User: The target is a Gp36 family phage protein from Sphingobacterium, possibly a single domain of it.

Target sequence: MSFITKEELKTVSTLEIVNLITGTEDSIVEDIIDESVELMENYLFQYYDTDTIFSAIGKARKKIVVRLLKKIVIHEIFVRRSRVMNQTVKDGYDEAIALLESAGTGEIKLDLPSKIVDSDGDGVPDKEVSFLKLGSNKNYPNHW

Starting minibinder, 78 residues: SPLTLEEIMDRVVEMVEQKVPDEEFVESVKESAAEIESKDDLIDLGVFVAYVASENEDISEETLQELAKAFIERLKAQ

Here is the predicted structure of the unmutated complex.
């Protein structure tokens, strides 16, 4: 029995189905996926290990990442096609961006691989730049 | 008067929110798709239906695949 949950399988199938419906030899959906991944990386790179997150394949993929990617990709397909945007698609996109922004600034913490930060350059990870500090306030100037 | 693509999409959302049985959902979507003559509109409806169905835990993977097959077969016939 597969370890992939029913939700994960359905989400991956959806992106494959959308690619088939829009035309399998057309690179536009593949370009949209690549651009959407880059967008997510730009939000997440400060606190999350985006190389690990986006190199994961199959069962190693995090559900939240695939779900957010789906919402962004679907929205961008409609944008590229210059079609009237249904509110459900727009709302899903807006929710995905808001979540990415909150995670990227450290206001919330997602269950994703975290980046190890060496802020003093001594080769030992420094945990003083934690999500708890950044999620509660703007960074304070270094007090030394 | 005939429904616009946007009106059909709104009905798809309503059926999912009202939790209509899968068989009723599939039948209604296929009937709406059969009335669409534009290839671009048919593509857009297919993408939208796949997305909305995927967001609803009550709609089975088998139902998603059945809908997808219907859209793909219809698009190939053009």
């Amino acid at each position: 029995m597969s370890f992939i949950t029913k939700e994960e399988l359905k989400t991956v199938s959806t992106l494959e189905i959308v690619n088939l419906i829009t035309g399998t030899e057309d690179s536009i959906v593949e370009d949209i996926i690549d651009e959407s991944v880059e967008l997510m990386e730009n939000y997440l790179f400060q606190y999350y290990d985006t190389d690990t997150i986006f190199s994961a394949i199959g069962k190693a993929r995090k559900k939240i990442v695939v779900r957010l990617l789906k919402k962004i990709v679907i929205h961008e397909i409609f944008v590229r096609r210059s079609r009237v945007m249904n509110q459900t698609v727009k709302d899903g996109y807006d929710e995905a961006i808001a979540l990415l922004e909150s995670a990227g600034t450290g206001e919330i913490k997602l269950d994703l691989p975290s980046k190890i930060v060496d802020s003093d350059g001594d080769g030992v990870p420094d945990k003083e730049v934690s999500f708890l500090k950044l999620g509660s306030n703007k960074n304070y100037p270094n007090h030394w | 008067s005939p429904l616009t693509l946007e009106e059909i999409m709104d009905r798809v959302v309503e059926m999912v929110e009202q939790k209509v049985p899968d068989e009723e959902f599939v039948e209604s979507v296929k009937e709406s798709a059969a009335e669409i003559e534009s290839k671009d509109d048919l593509i857009d409806l297919g993408v939208f239906v796949a997305y909305v169905a995927s967001e609803n835990e009550d709609i089975s993977e088998e139902t998603l695949q059945e809908l997808a097959k219907a859209f793909i077969e219809r698009l190939k016939a053009q």

What is the site like?

Advisor: It is mostly helical. Target Ile17, Val18, Leu20, Ile21, Ile74 and Phe78 offer a nonpolar surface, accompanied by positively charged Lys10, Lys70, Lys71, Arg81 and Arg83. The binder meets it mainly with helix 3, supported by helices 1 and 4. These structures and all binding effects, however plausible, are computed rather than measured.

User: The first trial changes Ala50 to Ile in binder helix 3, where alanine grazes target Thr14, Ile17 and Val18. How does binding compare with the start?

Advisor: It is predicted to be far worse. Ile50 rests against target Ile17, but the binder sits differently, suggesting that the original fit has no room for a branched side chain.

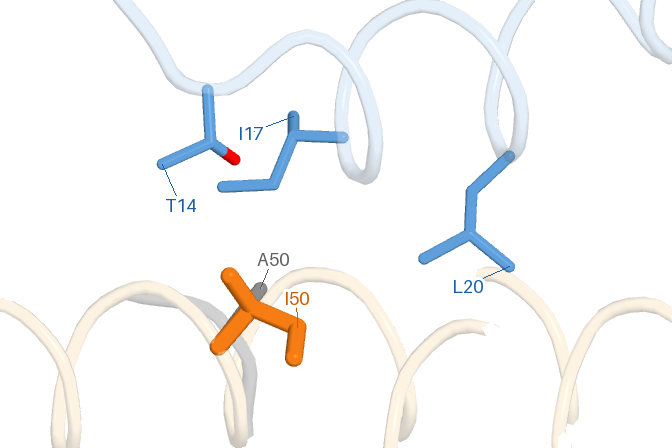
Ala50 to Ile with the binders overlaid, the old side chain gray, the new one orange, and target Thr14, Ile17 and Leu20 blue. Here and below, any dashes link polar atoms that lie close in one sampled model; the description keeps to bonds found in a majority of the models.

User: Binder Gly46, also in helix 3, just reaches target Ile21. Would you keep or drop Gly46 to Gln?

Advisor: Drop it; predicted binding suffers greatly. Gln46 brushes target Leu20, and the binder shifts, losing contacts with target Val18, Thr14 and Lys10. Glycine probably lets this helix lie close.

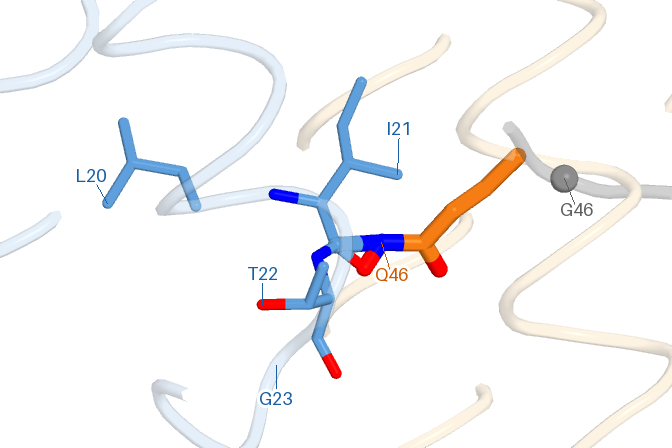
Gly46 to Gln beside target Leu20, Ile21 and Thr22.

User: In binder helix 4, Ala68 lies against target Ile17. Does the Ala68 to Leu variant bind less well?

Advisor: Yes, far less well in the prediction. The binder takes another position, with Leu68 against target Glu16. This too looks like a space sized for a small residue.

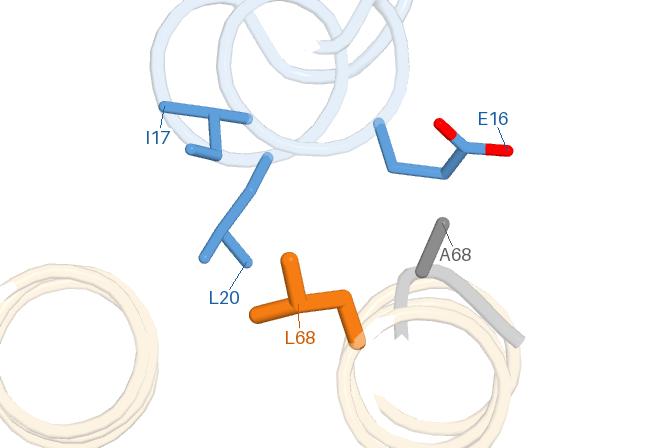
Ala68 to Leu with target Glu16, Ile17 and Leu20.

User: Binder Met9 in helix 1 contacts target Phe78, and binder Glu57, in a loop, sits near the like charge of target Glu7. Do Met9 to Thr and Glu57 to Tyr improve attachment?

Advisor: No, predicted attachment is much poorer. The binder cannot be placed reliably, so its contacts are unknown. Losing methionine's reach may matter, but neither mutation is tested alone.

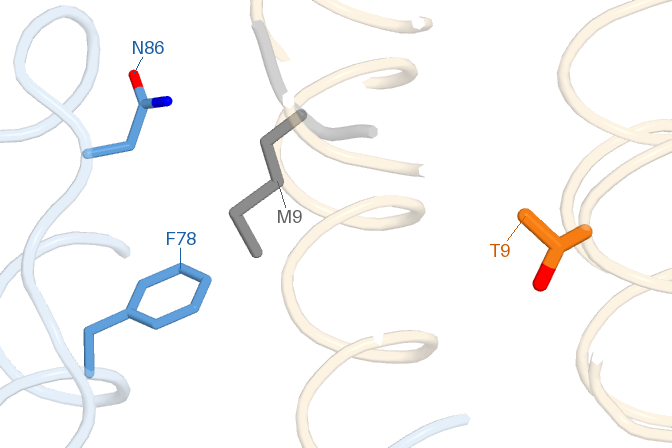
Met9 to Thr, overlaid on the earlier pose, with target Phe78 and Asn86.

User: Binder Ile72 in helix 4 leans on target Leu20. How does binding compare after Ile72 to Glu?

Advisor: It is computed to be far worse. Glu72 hardly reaches target Leu20, and binder Asn56 loses its backbone hydrogen bond to target Lys10. A carboxylate probably pays to shed water beside this nonpolar patch.

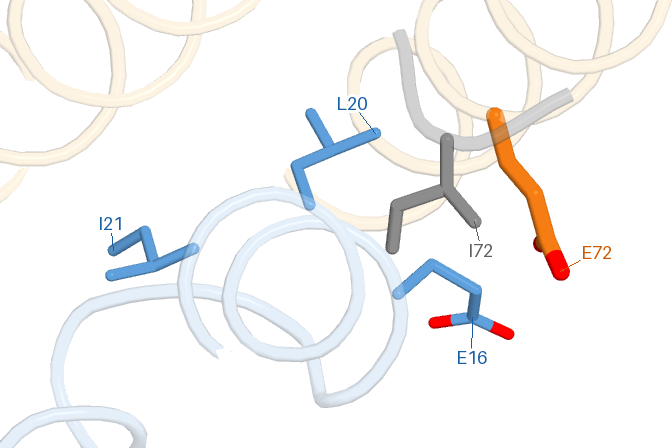
Ile72 to Glu near target Glu16, Leu20 and Ile21.

User: Ser60, in a binder loop, has no lasting target contact. Keep or drop Ser60 to Tyr?

Advisor: Drop it; modelled binding suffers. Tyrosine finds no consistent partner either, so the contacts don't explain the loss.

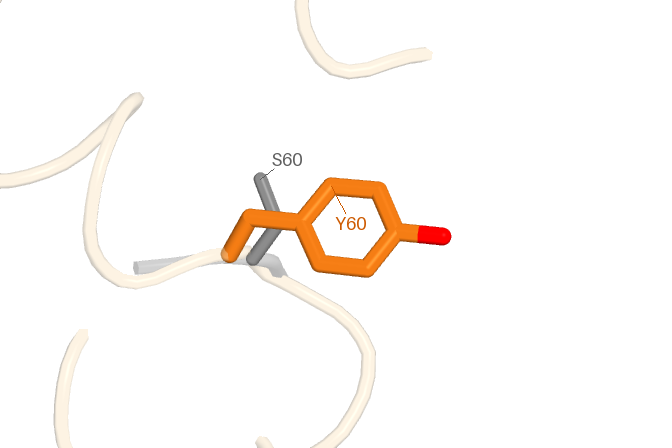
Ser60 to Tyr, with no target residue close enough to show.

User: Binder Leu75 in helix 4 rests on target Ile21. Does Leu75 to Phe weaken binding?

Advisor: Yes, the predicted loss is large. Phe75 only skims target Ile21 and Glu25, and binder Ser54 loses its packing against target Thr14. The flat ring seems a poor fit despite being hydrophobic.

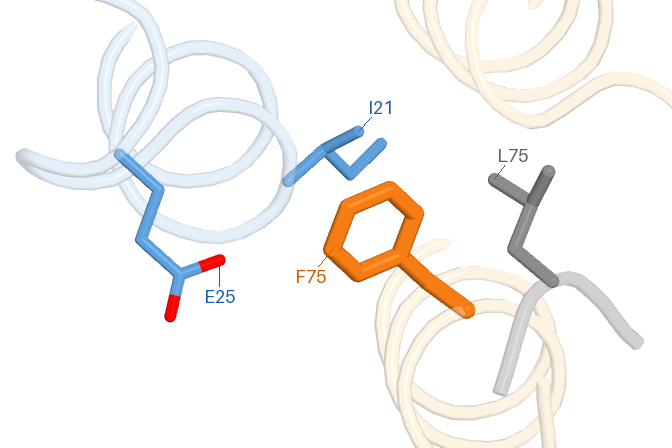
Leu75 to Phe beside target Ile21 and Glu25.

User: Tyr51 in binder helix 3 touches target Lys70, Lys71, Ile74 and Val89. After Tyr51 to Met, does the binder attach better?

Advisor: No, it is expected to attach far less well, so the start remains the best design so far. Met51 retains only target Ile74, and binder Glu55 loses its salt bridge to target Lys70. The broad ring probably covers the lysines' hydrocarbon stems as a slender chain cannot.

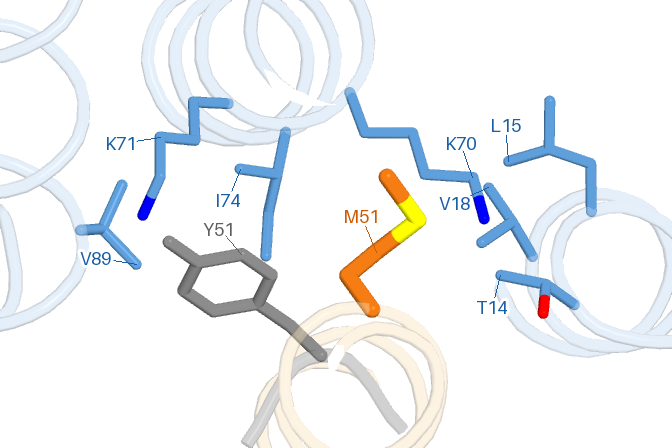
Tyr51 to Met among target Lys70, Lys71, Ile74 and Val89.

User: In binder helix 4, Lys69 has no regular partner, while Ile72 contacts target Leu20. How does binding compare following Lys69 to Leu and Ile72 to Leu?

Advisor: It is predicted to be better, and both mutations carry forward. Leu72 sits against target Leu20 and Ile21, while Leu69 lightly meets target Ile4, Lys6 and Leu9. Wider nonpolar coverage plausibly outweighs lost hydrogen bonds to target Lys10 and Ser13, though neither mutation can be credited alone.

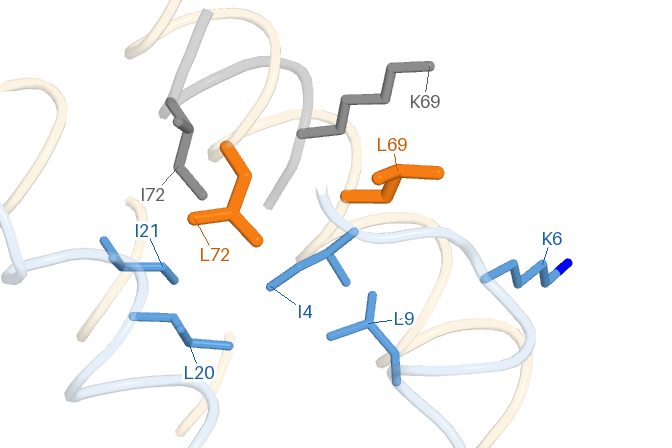
Lys69 to Leu and Ile72 to Leu with target Ile4, Lys6, Leu9, Leu20 and Ile21.

User: On that design, Glu6 in helix 1 contacts target Val84, and binder Ala68 contacts target Ile17. Would you keep Glu6 to Tyr with Ala68 to Tyr?

Advisor: Drop them; computed binding falls sharply. Each tyrosine retains the old partner, while binder Glu55 stops packing against target Lys70. Crowding at binder position 68 would fit the earlier leucine result, but the contacts don't settle it.

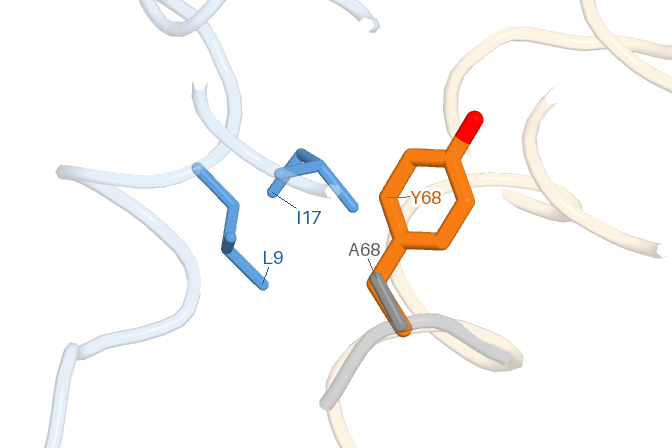
Ala68 to Tyr near target Leu9 and Ile17.

User: Binder Met9 lies on target Phe78, and binder Leu69 grazes target Ile4, Lys6 and Leu9. With Met9 to Lys and Leu69 to Arg, does it bind less well?

Advisor: Yes, much less well by prediction. Neither new residue holds a target contact, and the binder sits differently. Positive charges probably suit neither these nonpolar partners nor a site rich in lysine and arginine.

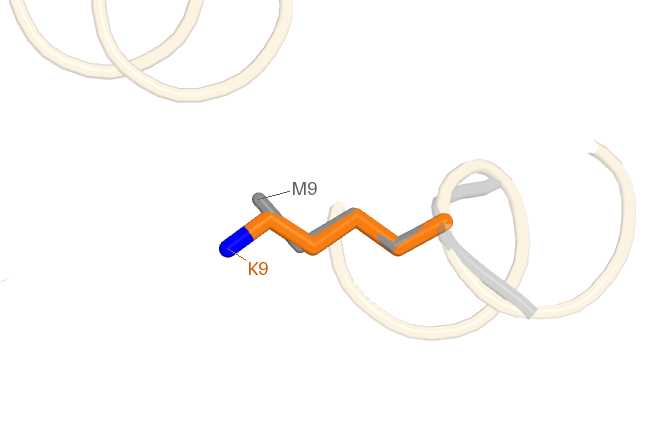
Met9 to Lys with the binders overlaid and no target residue near enough to draw.

User: Binder Glu6 rests against target Val84. Does Glu6 to Asn make it attach better?

Advisor: No, predicted attachment is about as before, and glutamate stays. Asn6 hydrogen bonds to target Asn86, while binder Val13 and Phe48 pick up target Thr88. The exchanged contacts may roughly balance.

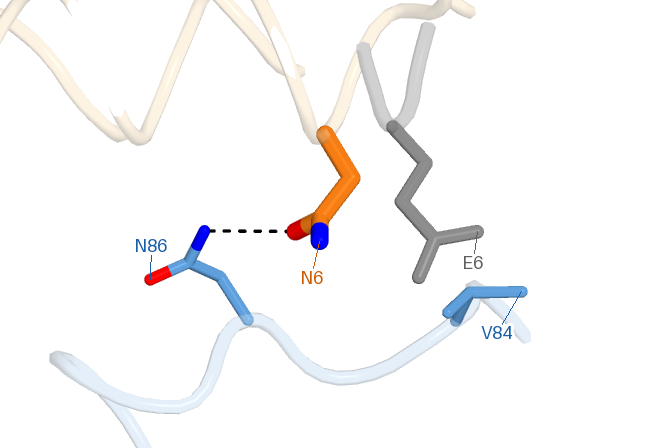
Glu6 to Asn beside target Val84 and Asn86.

User: In binder helix 3, Val47 touches target Val18 and Phe78, while Tyr51 spans target Lys70, Lys71, Ile74 and Val89. How do Val47 to Met and Tyr51 to Trp compare with the best design so far?

Advisor: Modelled binding is far worse. Met47 trades target Phe78 for Thr22 and Ile77, and Trp51 trades target Lys71 for Thr88. Hydrogen bonds to target Asn86 and Lys70 disappear, so the combined bulk may disturb how the binder seats.

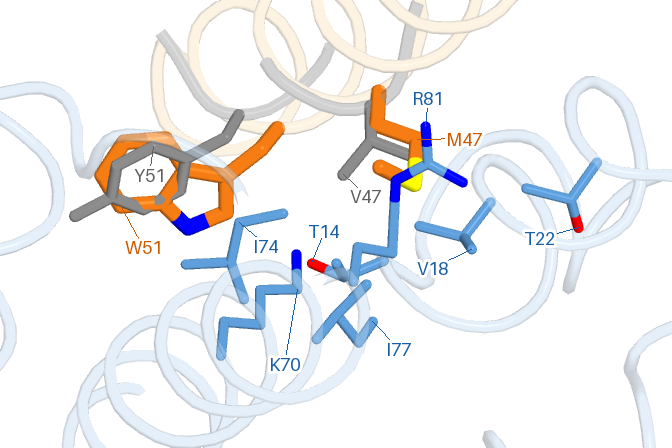
Val47 to Met and Tyr51 to Trp with target Val18, Thr22, Lys70, Ile74 and Ile77.

User: Asp40 in binder helix 3 makes a salt bridge and a backbone hydrogen bond with target Arg81. Keep or drop Asp40 to Gln?

Advisor: Keep it; predicted binding improves, making this the best design so far. Gln40 hydrogen bonds to both backbone and side chain of target Arg81, and binder Leu5 and Met9 gain target Val84. Binder Ile43 loses its packing against that arginine, and binder Asp44 its salt bridge to it. Glutamine's longer reach and its amide, which both donates and accepts hydrogen bonds, may allow a better overall fit.

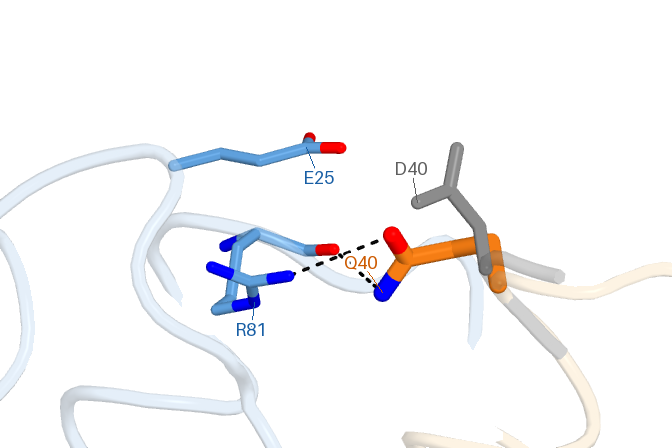
Asp40 to Gln with target Glu25 and Arg81.

User: Binder Leu5 in helix 1 now contacts target Val84, and binder Ala50 skims target Thr14, Ile17 and Val18. Do Leu5 to Lys and Ala50 to Ile weaken binding?

Advisor: Yes, greatly in the prediction, and no trustworthy arrangement emerges. Isoleucine alone is already unfavorable there, so crowding could suffice; the lysine's share is unknown.

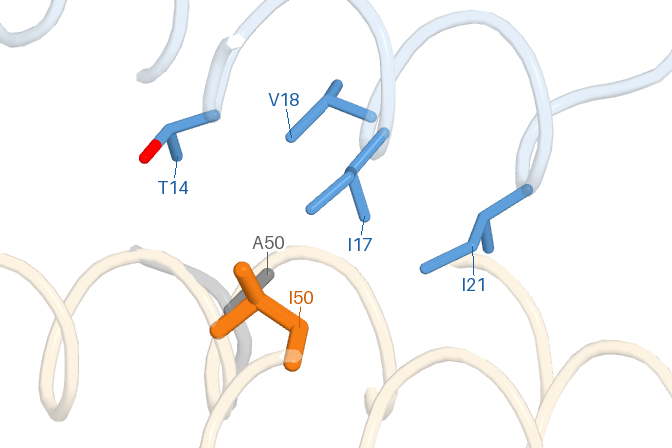
Ala50 to Ile, overlaid on the earlier pose, with target Thr14, Ile17, Val18 and Ile21.

User: Binder Leu72 covers target Leu20 and Ile21. Is attachment better after Leu72 to Gln?

Advisor: No, it is expected to be much poorer. Gln72 only brushes target Leu20, and binder Leu69 loses target Ile4. Since neutral glutamine and charged glutamate both fare badly, the likely problem is polarity rather than charge alone.

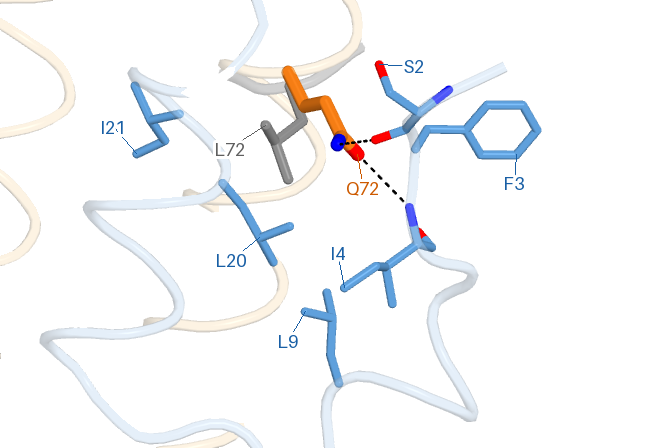
Leu72 to Gln near target Ile4, Leu9, Leu20 and Ile21.

User: Asp44 in binder helix 3 lies against target Phe78 and hydrogen bonds to target Ser82; binder Ala68 meets target Ile17. How does binding compare following Asp44 to Ser and Ala68 to Met?

Advisor: It is computed to be far worse. Ser44 keeps the hydrogen bond but loses target Phe78. Met68 still touches target Ile17, yet binder Leu75 leaves target Ile21. Lost packing and a crowded helix 4 could both contribute.

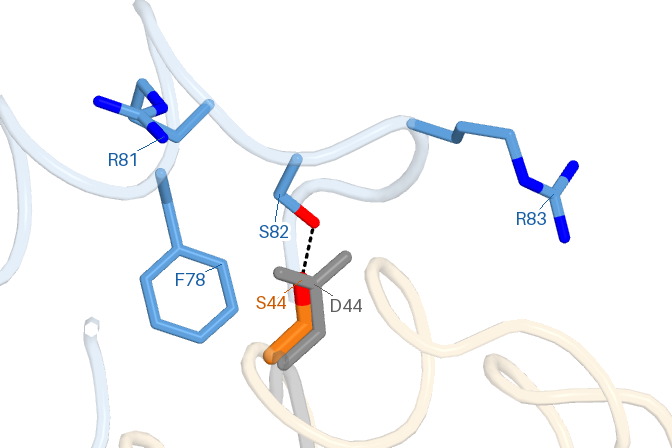
Asp44 to Ser with target Phe78, Arg81, Ser82 and Arg83.

User: Binder Val47 still contacts target Val18 and Phe78, and binder Tyr51 covers target Lys70, Lys71, Ile74 and Val89. Would you keep Val47 to Ile with Tyr51 to Val?

Advisor: Drop them; predicted binding suffers badly. Ile47 gains target Thr22, Ile74 and Ile77 but loses Phe78, while binder Val51 holds only target Ile74. That echoes methionine at position 51 and suggests the ring is missed, although isoleucine may share the blame.

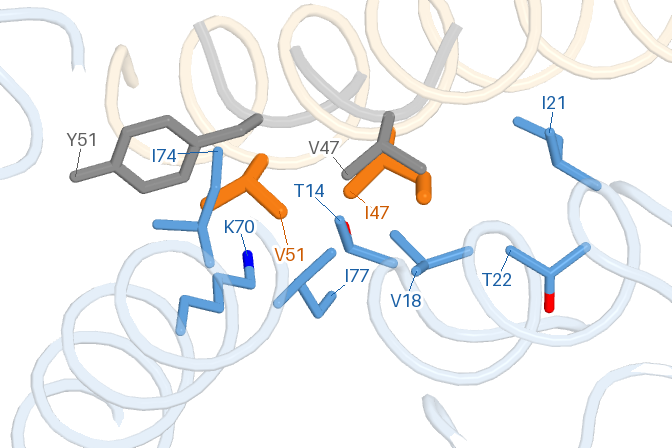
Val47 to Ile and Tyr51 to Val among target Val18, Thr22, Lys70, Ile74 and Ile77.

User: Which design is best overall?

Advisor: The one combining Asp40 to Gln, Lys69 to Leu and Ile72 to Leu. It is predicted to bind far better than the start, with a confidently modelled interface.

Final sequence: SPLTLEEIMDRVVEMVEQKVPDEEFVESVKESAAEIESKQDLIDLGVFVAYVASENEDISEETLQELALAFLERLKAQ

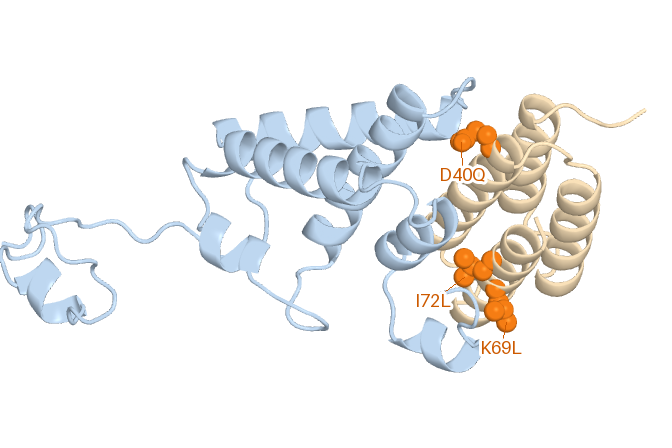
The whole final complex, with the target pale blue, the binder pale orange and side chains that differ from the start as orange spheres.

User: What does this target want from a binder?

Advisor: The predictions favor a close-fitting helix 3, with binder Tyr51 spread over target Lys70, Lys71, Ile74 and Val89, and compact binder Val47 against target Val18 and Phe78. They favor small residues at binder positions 46, 50 and 68, facing the surface around target Ile17 and Ile21.

Aliphatic side chains extend the interface: binder Leu72 and Leu75 cover the target's Leu20 and Ile21 patch, binder Leu69 meets target Ile4 and Leu9, and binder Met9 reaches target Phe78 and Val84. Polar partners complete it, with binder Gln40 at target Arg81, binder Asp41 at target Arg83, and binder Glu55 at target Lys70 and Lys71.

The predictions argue against bulk at the small positions, polarity at binder position 72, phenylalanine at 75 and removal of the ring at 51. The case against changing binder positions 5, 9, 44 and 47 is less certain, since it rests on paired mutations.